The target was an ETS domain-containing protein from Helobdella robusta.

Target sequence: GCSGQIQLWQFLLELLSDAGNSNFISWEGDGGEFKLVDPDEVARKWGEKKSKPNMNYDKLSRALRYYYDKNIMAKVQGKRYAYKFDFVGLAQALQPPSTNG

Starting antibody Fv (heavy chain H:, light chain L:, each numbered sequentially; target residues take no prefix): VH: EVQLVQSGAEVKKPGESLKISCKGSGYTFTKYFLGWVRQMPGKGLEWMGVIYLERLFKRYSPSFQGQVTISADKSISTAYLQWSSLKASDTAMYYCARGGLDSKIGPVGFIADVWGKGTTVTVSS VL: QSVLTQPPSASGTPGQRVTISCSGSSSKYSRGGVYWYQQLPGTAPKLFIYRNDERASGVPDRFSGSKSGTSASLAISGLRSEDEADYYCAAFELLHFLTVFGTGTKVTVL

Predicted complex (target, then binder):
């Protein structure tokens, strides 16, 4: 079951934390860079998690593009299916609104 | 050689203000996190917060939010930890540490690889 | 929020193997790397182990780390008097952008 509304970035980190998933998603390069080794399989697993049977990579990639505008993630130029987390940006976006100071 | 040089020991009374410093050398100061760690006498290590100037980023551990101010002056590669009103319970050793996110496993590791020698702060009547 | 619990002390005679446990919640920390720091008396901590099991530069191979589920361990084989120190595990919590240190273990060489 879903524990609240899991976000795509959380789901991707869960997949990446398990080396058994390296056939379809893996860390690559440095600094938070990862590759969708099998983008269709990642999209299928995301669809299963969200109960969305029509999920595909085109829809998943559009959701990832939303993260560019939020400074959570960027597309790695020149590499197919490669993305890079911006963990400082992610931490800033998730910061609780009342930070006294 | 990468070094963090901390300011000298402080003896203060409750209610006084204090600002201690940590100067970095041998590396590009703005491109690394600089964190502060408290160690109360006979106790363990407690992460207080970090500053990262390249992204204008600062975060405090919840138990230290509102209790201290972390700041920096990039022109002299120096970070600061500051209290507006010291308490006796602020008596501790304070370390600064340089760090960064672990590049091999993404965001789930943080490395504090260079430490200052610490600044002893004693607050007593 | 989460606490990394370590035994307060461990001891051995020279040449023995000493193991220090580090346990925490099954939350975000169980997926991340566990790091180990050595703090010799009167000195700043020094990073010894990266990512559960990778030794930092200059750390002897008699130090080894491991992780299983929510539990991690540091082992010191061939214990020597210079290993007498406090040892801390640590993990990073991304959502709070905060390092959580373990409670610390004092290793005594008898």
């Amino acid at each position: 079951g879903c524990s609240g509304q899991i976000q795509l970035w959380q789901f991707l980190l869960e997949l990446l934390s398990d080396a058994g998933n390296s056939n379809f998603i893996s860390w690559e390069g440095d600094g938070g860079e990862f590759k969708l080794v099998d983008p269709d399989e990642v999209a299928r697993k995301w669809g299963e998690k969200k109960s969305k049977p029509n999920m595909n990579y085109d829809k998943l990639s559009r959701a990832l593009r939303y993260y560019y505008d939020k400074n959570i993630m960027a597309k790695v130029q020149g590499k197919r299916y490669a993305y890079k987390f911006d963990f400082v940006g992610l931490a800033q976006a998730l910061q609780p609104p009342s930070t006294n100071g | 050689e990468v070094q963090l040089v901390q300011s000298g020991a402080e003896v203060k009374k409750p209610g006084e203000s204090l600002k201690i410093s940590c100067k970095g050398s041998g590396y590009t100061f703005t491109k690394y996190f600089l964190g502060w760690v408290r160690q109360m006498p006979g106790k363990g290590l407690e992460w207080m917060g970090v500053i990262y100037l390249e992204r204008l980023f600062k975060r405090y551990s919840p138990s230290f939010q509102g209790q201290v101010t972390i700041s920096a002056d990039k022109s002299i590669s120096t970070a600061y930890l500051q209290w507006s009103s010291l308490k006796a319970s602020d008596t501790a050793m304070y370390y600064c540490a340089r760090g960064g996110l672990d590049s091999k496993i993404g965001p789930v590791g943080f490395i504090a690889d260079v430490w200052g020698k610490g600044t002893t702060v004693t607050v007593s009547s | 929020q989460s606490v990394l619990t370590q035994p307060p002390s461990a001891s051995g005679t020279p040449g023995q193997r000493v193991t220090i446990s580090c346990s925490g919640s099954s939350s975000k920390y169980s997926r991340g790397g566990v790091y180990w720091y050595q703090q010799l008396p009167g000195t700043a901590p020094k990073l010894f182990i990266y990512r559960n099991d990778e030794r930092a530069s200059g750390v002897p191979d008699r130090f080894s780390g491991s992780k299983s589920g929510t539990s991690a361990s540091l082992a010191i084989s061939g214990l020597r008097s210079e290993d007498e120190a406090d040892y801390y595990c640590a993990a990073f919590e991304l959502l709070h952008f905060l390092t959580v240190f373990g409670t610390g273990t004092k290793v005594t060489v008898l």

None of these antibodies was made or assayed, so all structures and effects on binding are predictions.

## Mutant 1

H:F57Y, H:L101I and H:K104G were made together. H:F57 had rested against V88, A91 and Q92, and H:L101 against F87, while H:K104 only grazed W27. The calculation strongly disfavored the set relative to the starting design. No reliable complex emerged. The added hydroxyl or the shifted branch point may have disturbed nonpolar packing, but the effects could not be separated.

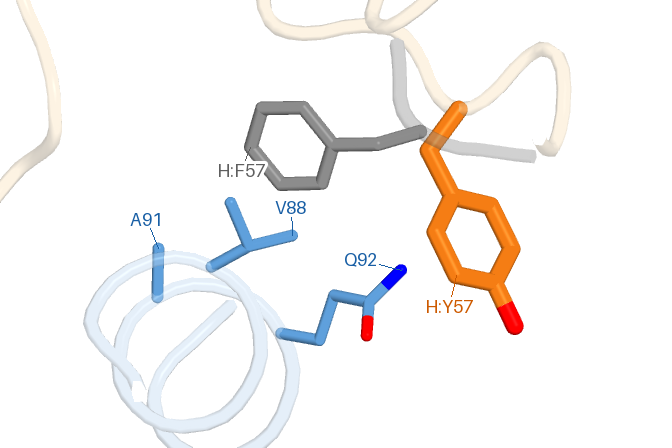
H:F57Y overlaid on the earlier pose near V88, A91 and Q92, with the old side chain gray, the new one orange and target residues blue. In every panel, a dashed line is a polar contact in that particular model; the text goes by what most predictions agree on, which may be fewer bonds.

## Mutant 2

H:F33W enlarged a CDR-H1 ring that lay against V88. It was predicted to weaken binding. The antibody's placement became uncertain, perhaps because an indole needed more room than V88 left.

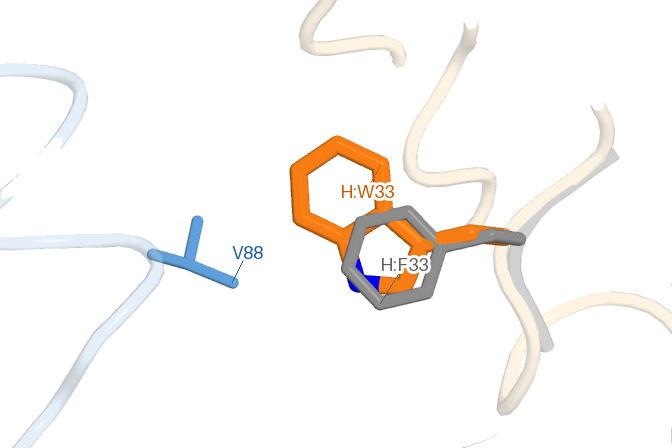
H:F33W beside V88, overlaid on the earlier pose.

## Mutant 3

H:R59I replaced a CDR-H2 arginine that contacted Q95. The substitution was computed to be unfavorable. It gave no dependable pose. A short nonpolar side chain probably suited this polar neighbor less well than a long hydrogen-bond donor.

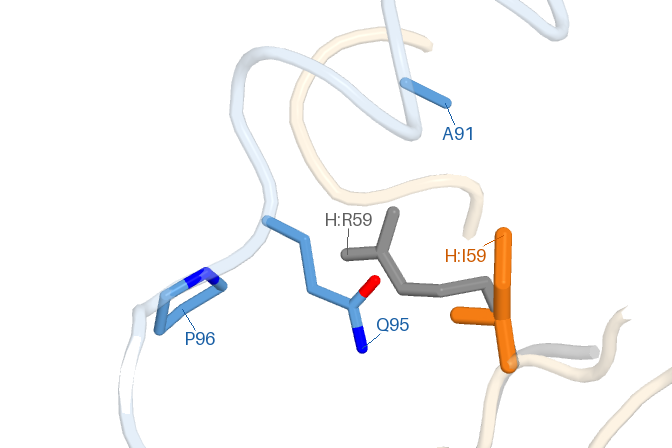
H:R59I on the earlier pose, with A91, Q95 and P96.

## Mutant 4

In CDR-H2, H:R55Y replaced an arginine that formed a salt bridge with D86 and leaned on V88. Binding was predicted to weaken greatly. The complex was poorly defined, and loss of the charge pair was the likely cause, since tyrosine carries no positive charge.

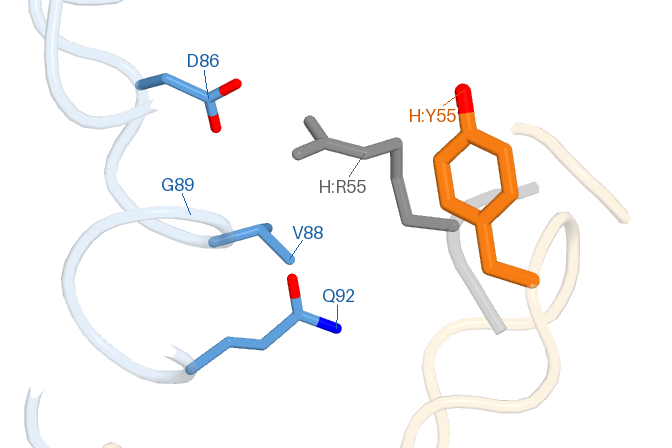
H:R55Y on the earlier pose, with D86, V88, G89 and Q92.

## Mutant 5

H:F57Y was combined with H:V108L and L:F92W. Of the old residues, only H:F57 had steady contacts, with V88, A91 and Q92. The calculation disfavored the combination. No trustworthy pose was found. Both mutants containing H:F57Y had lost ground, hinting that the hydroxyl fitted poorly, though neither isolated it.

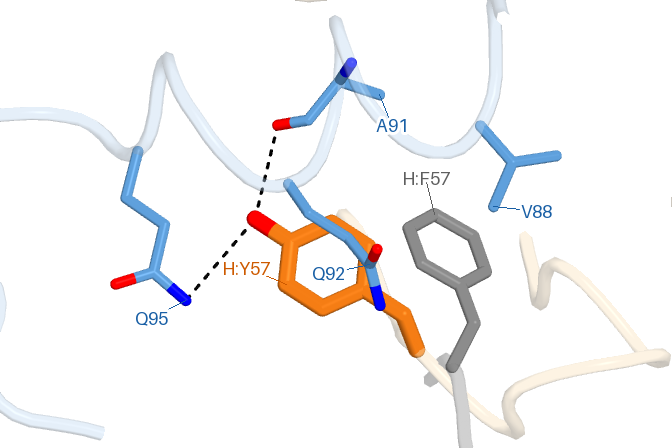
H:F57Y with V88, A91, Q92 and Q95.

## Mutant 6

H:F33W, H:R55K and H:L101I changed the ring on V88, the salt-bridge partner of D86 and the leucine on F87. Together they were computed to be highly unfavorable, leaving the starting sequence as the best design so far. The binding mode was unresolved. The loss exceeded that of H:F33W alone, suggesting a further cost from the shorter lysine, the β-branched isoleucine or both.

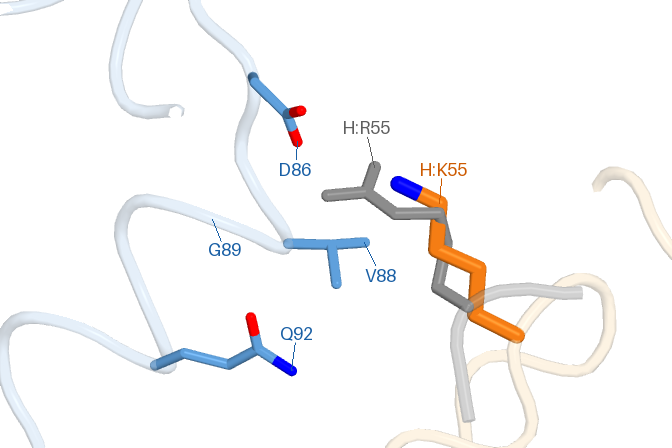
H:R55K with D86, V88, G89 and Q92.

## Mutant 7

H:K104G, H:P107G and H:F110L all fell in CDR-H3. H:K104 had brushed W27, H:P107 had nestled against L13, W27 and F87, and H:F110 had no lasting target contact. The mutant was predicted to strengthen binding and became the best design so far.

The backbone of H:G104 now hydrogen-bonded to W27, while H:G107 only skimmed S17 and H:L110 made no steady contact. Nearby, H:S103 gained packing against W27 and a hydrogen bond to the G32 backbone, and H:I105 reached A19. Glycine allows backbone angles that other residues resist, so the loop probably settled into a shape that more than repaid the lost proline contacts. All three substitutions were carried forward.

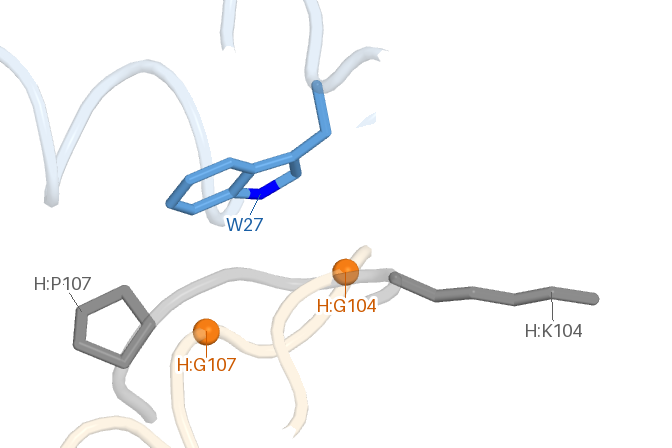
H:P107G and H:K104G near W27, with the old binder overlaid on the new pose.

## Mutant 8

H:R55H, H:V108N and L:Y29A came next. H:R55 had engaged D86 and V88, while H:V108 by now lay against F87 and L:Y29 against W9. The calculation heavily disfavored this mutant. It could not be placed reliably, plausibly because the mostly neutral histidine gave up the salt bridge while the other changes removed nonpolar surface.

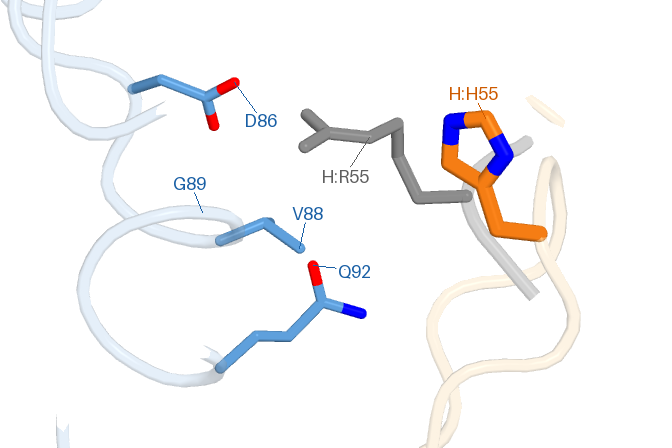
H:R55H on the earlier pose, with D86, V88, G89 and Q92.

## Mutant 9

H:Y52P, L:L94A and L:L95R were introduced together. H:Y52 had contacted V88 and L:L94 had contacted L90, while L:L95 lightly touched the target's L94 and Q95. Predicted binding weakened sharply. No clear pose remained. Proline may have distorted CDR-H2, and alanine and arginine may have matched the target's leucines poorly.

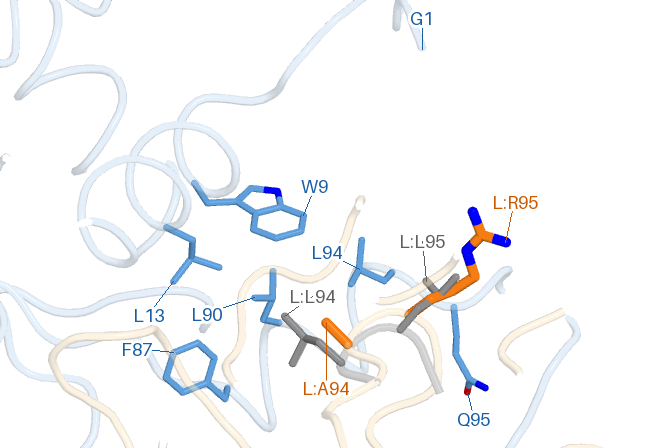
L:L94A and L:L95R with target residues G1, W9, L13, F87, L90, L94 and Q95.

## Mutant 10

H:Y52G, H:K58A and H:G104A altered a ring on V88, a lysine grazing G101 and the glycine hydrogen-bonded to W27. The result was computed to be very unfavorable. With the pose uncertain, lost cover over V88 and a more restricted CDR-H3 backbone were both possible reasons.

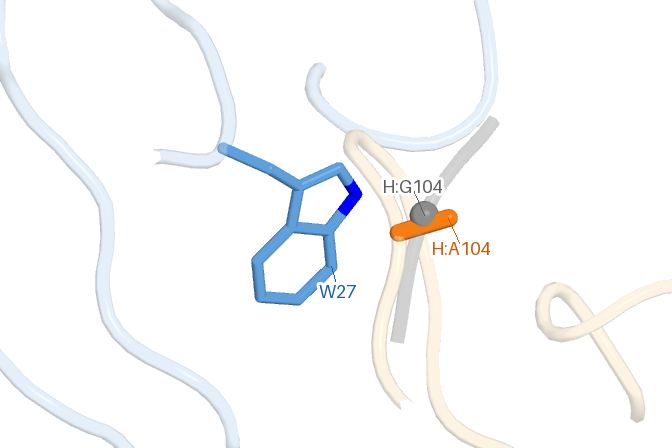
H:G104A beside W27, overlaid on the earlier pose.

## Mutant 11

H:K58Y, H:G106R and H:G107R replaced residues with only glancing contacts, the lysine with G101 and both glycines with S17. The set was strongly disfavored by the calculation. H:R106 lay against W27, but H:Y58 and H:R107 found no steady partner. H:S103 lost its packing on W27, H:G104 its hydrogen bond, and H:I105 its contact with A19. The bulky arginines probably displaced the loop.

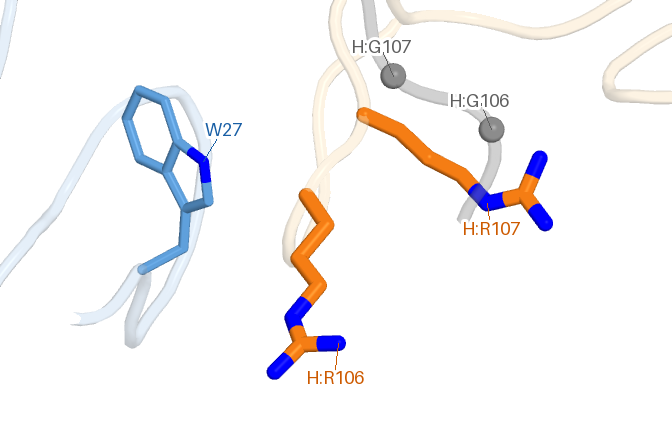
H:G106R and H:G107R near W27, with the old binder overlaid on the new pose.

## Mutant 12

H:S103G was joined by L:Y29F and L:F97L. H:S103 had touched W27 and hydrogen-bonded to the G32 backbone, L:Y29 had met W9, and L:F97 had spanned F87, V88 and A91. These substitutions were predicted to weaken binding. H:G103 scarcely reached W27, L:F29 had no steady contact, and L:L97 kept only A91. Trimming the side chains apparently cost more than a new contact between H:V108 and W27 returned.

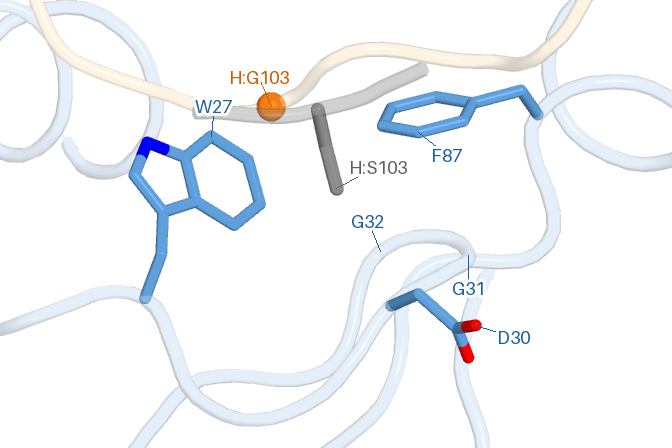
H:S103G with W27, D30, G31, G32 and F87.

## Mutant 13

This mutant carried H:Y52H, H:R55K and L:K28Q. H:Y52 and H:R55 had flanked V88, the arginine also pairing with D86, while L:K28 had no steady partner. It was computed to be unfavorable. H:H52 lost V88, and L:Q28 remained unengaged. H:K55 kept V88 and made a backbone hydrogen bond to Q92, but the salt bridge was gone, suggesting that D86 needed arginine's reach as well as its charge.

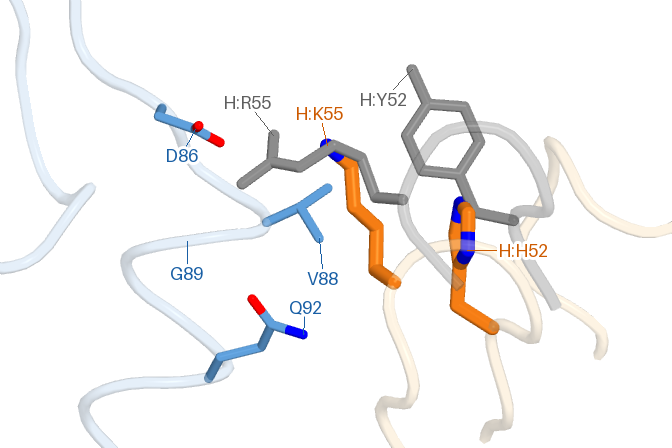
H:R55K and H:Y52H with D86, V88, G89 and Q92.

## Mutant 14

H:G106D, H:V108T and L:F97H added polar groups. H:G106 had grazed S17, H:V108 had rested on F87, and L:F97 had covered F87, V88 and A91. The calculation disfavored them by a wide margin. No convincing complex formed. Burying polar groups against F87 may have been costly, as may losing a loop glycine.

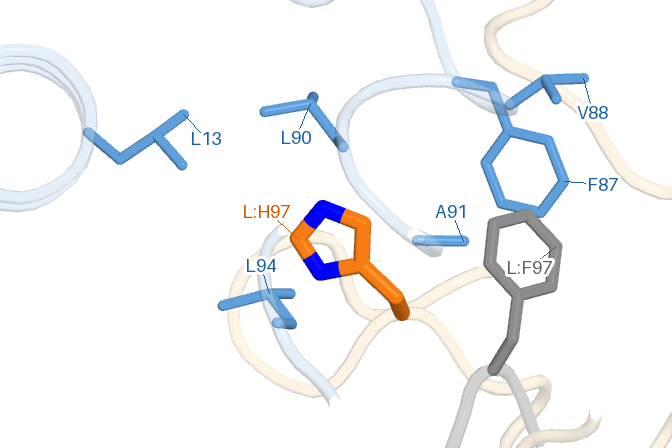
L:F97H with target residues L13, F87, V88, L90, A91 and L94.

## Mutant 15

H:D102M replaced a CDR-H3 aspartate that had no steady target contact. It was computed to be favorable relative to mutant 7 and was kept in the best design so far. H:M102 lay against D30, and H:S103 gained contact with F87. Removing a negative charge near D30 probably relieved repulsion, while the flexible methionine added packing.

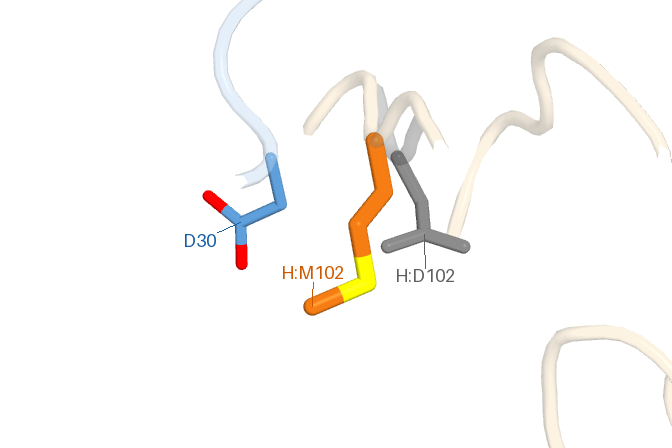
H:D102M beside D30.

## Mutant 16

H:G100R, H:G109N and L:L95Y were added to mutant 15. Neither glycine had a steady contact, and L:L95 now lay against the target's W9 and L94. The calculation favored the combination, and all three were retained. H:R100 formed a salt bridge with D30, H:N109 stayed unengaged, and L:Y95 kept L94 but not W9. H:R59 also gained a hydrogen bond to the Q95 backbone. The new charge pair was a plausible contributor, though no mutant isolated it.

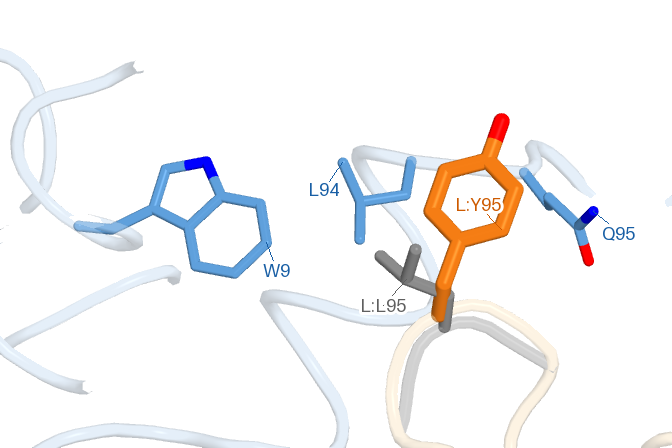
L:L95Y with target residues W9, L94 and Q95.

## Final design

Mutant 16 was the best overall, with predicted binding far stronger than at the start and a confidently modelled interface. It carried H:G100R, H:D102M, H:K104G, H:P107G, H:G109N, H:F110L and L:L95Y.

Final sequence: VH: EVQLVQSGAEVKKPGESLKISCKGSGYTFTKYFLGWVRQMPGKGLEWMGVIYLERLFKRYSPSFQGQVTISADKSISTAYLQWSSLKASDTAMYYCARGRLMSGIGGVNLIADVWGKGTTVTVSS VL: QSVLTQPPSASGTPGQRVTISCSGSSSKYSRGGVYWYQQLPGTAPKLFIYRNDERASGVPDRFSGSKSGTSASLAISGLRSEDEADYYCAAFELYHFLTVFGTGTKVTVL

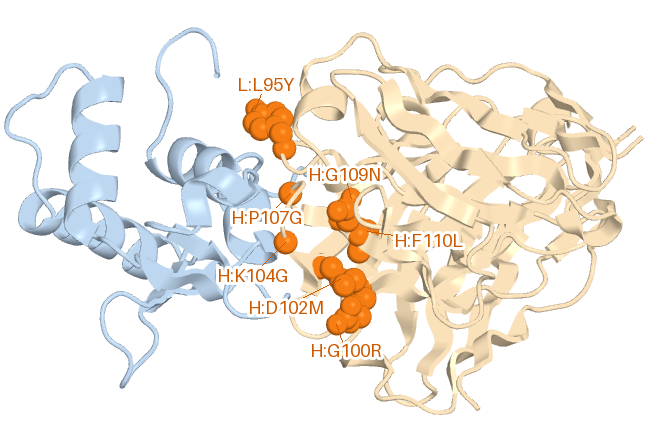
The final complex, with the target pale blue, the binder pale orange and side chains that differ from the start as orange spheres.

## What the predictions favored

The predictions favored nonpolar cover over the target helix bearing F87 and V88. Aromatic H:F33, H:Y52 and H:F57 surrounded V88, and aliphatic H:L101, H:V108 and L:L94 met F87. L:F97 covered A91, and L:Y95 the target's L94.

Around this patch they favored arginines: H:R55 for D86, H:R59 for the A91 and Q95 backbones and, less certainly, H:R100 for D30. Beside D30, neutral H:M102 was preferred to aspartate.

Near W27 and S17, the preference was for a glycine-rich CDR-H3 able to bring its backbone close. H:G104 hydrogen-bonded to W27, H:G106 to the S17 backbone, and the small H:S103 to the D30 and G32 backbones, with H:I105 against A19.

Single substitutions argued against tryptophan at H:33, tyrosine at H:55 and isoleucine at H:59. Combined substitutions, which were weaker evidence for any one position, argued against other replacements of H:R55, loss of H:Y52, bulk at H:G106 and H:G107, and polar replacements for the nonpolar residues facing F87.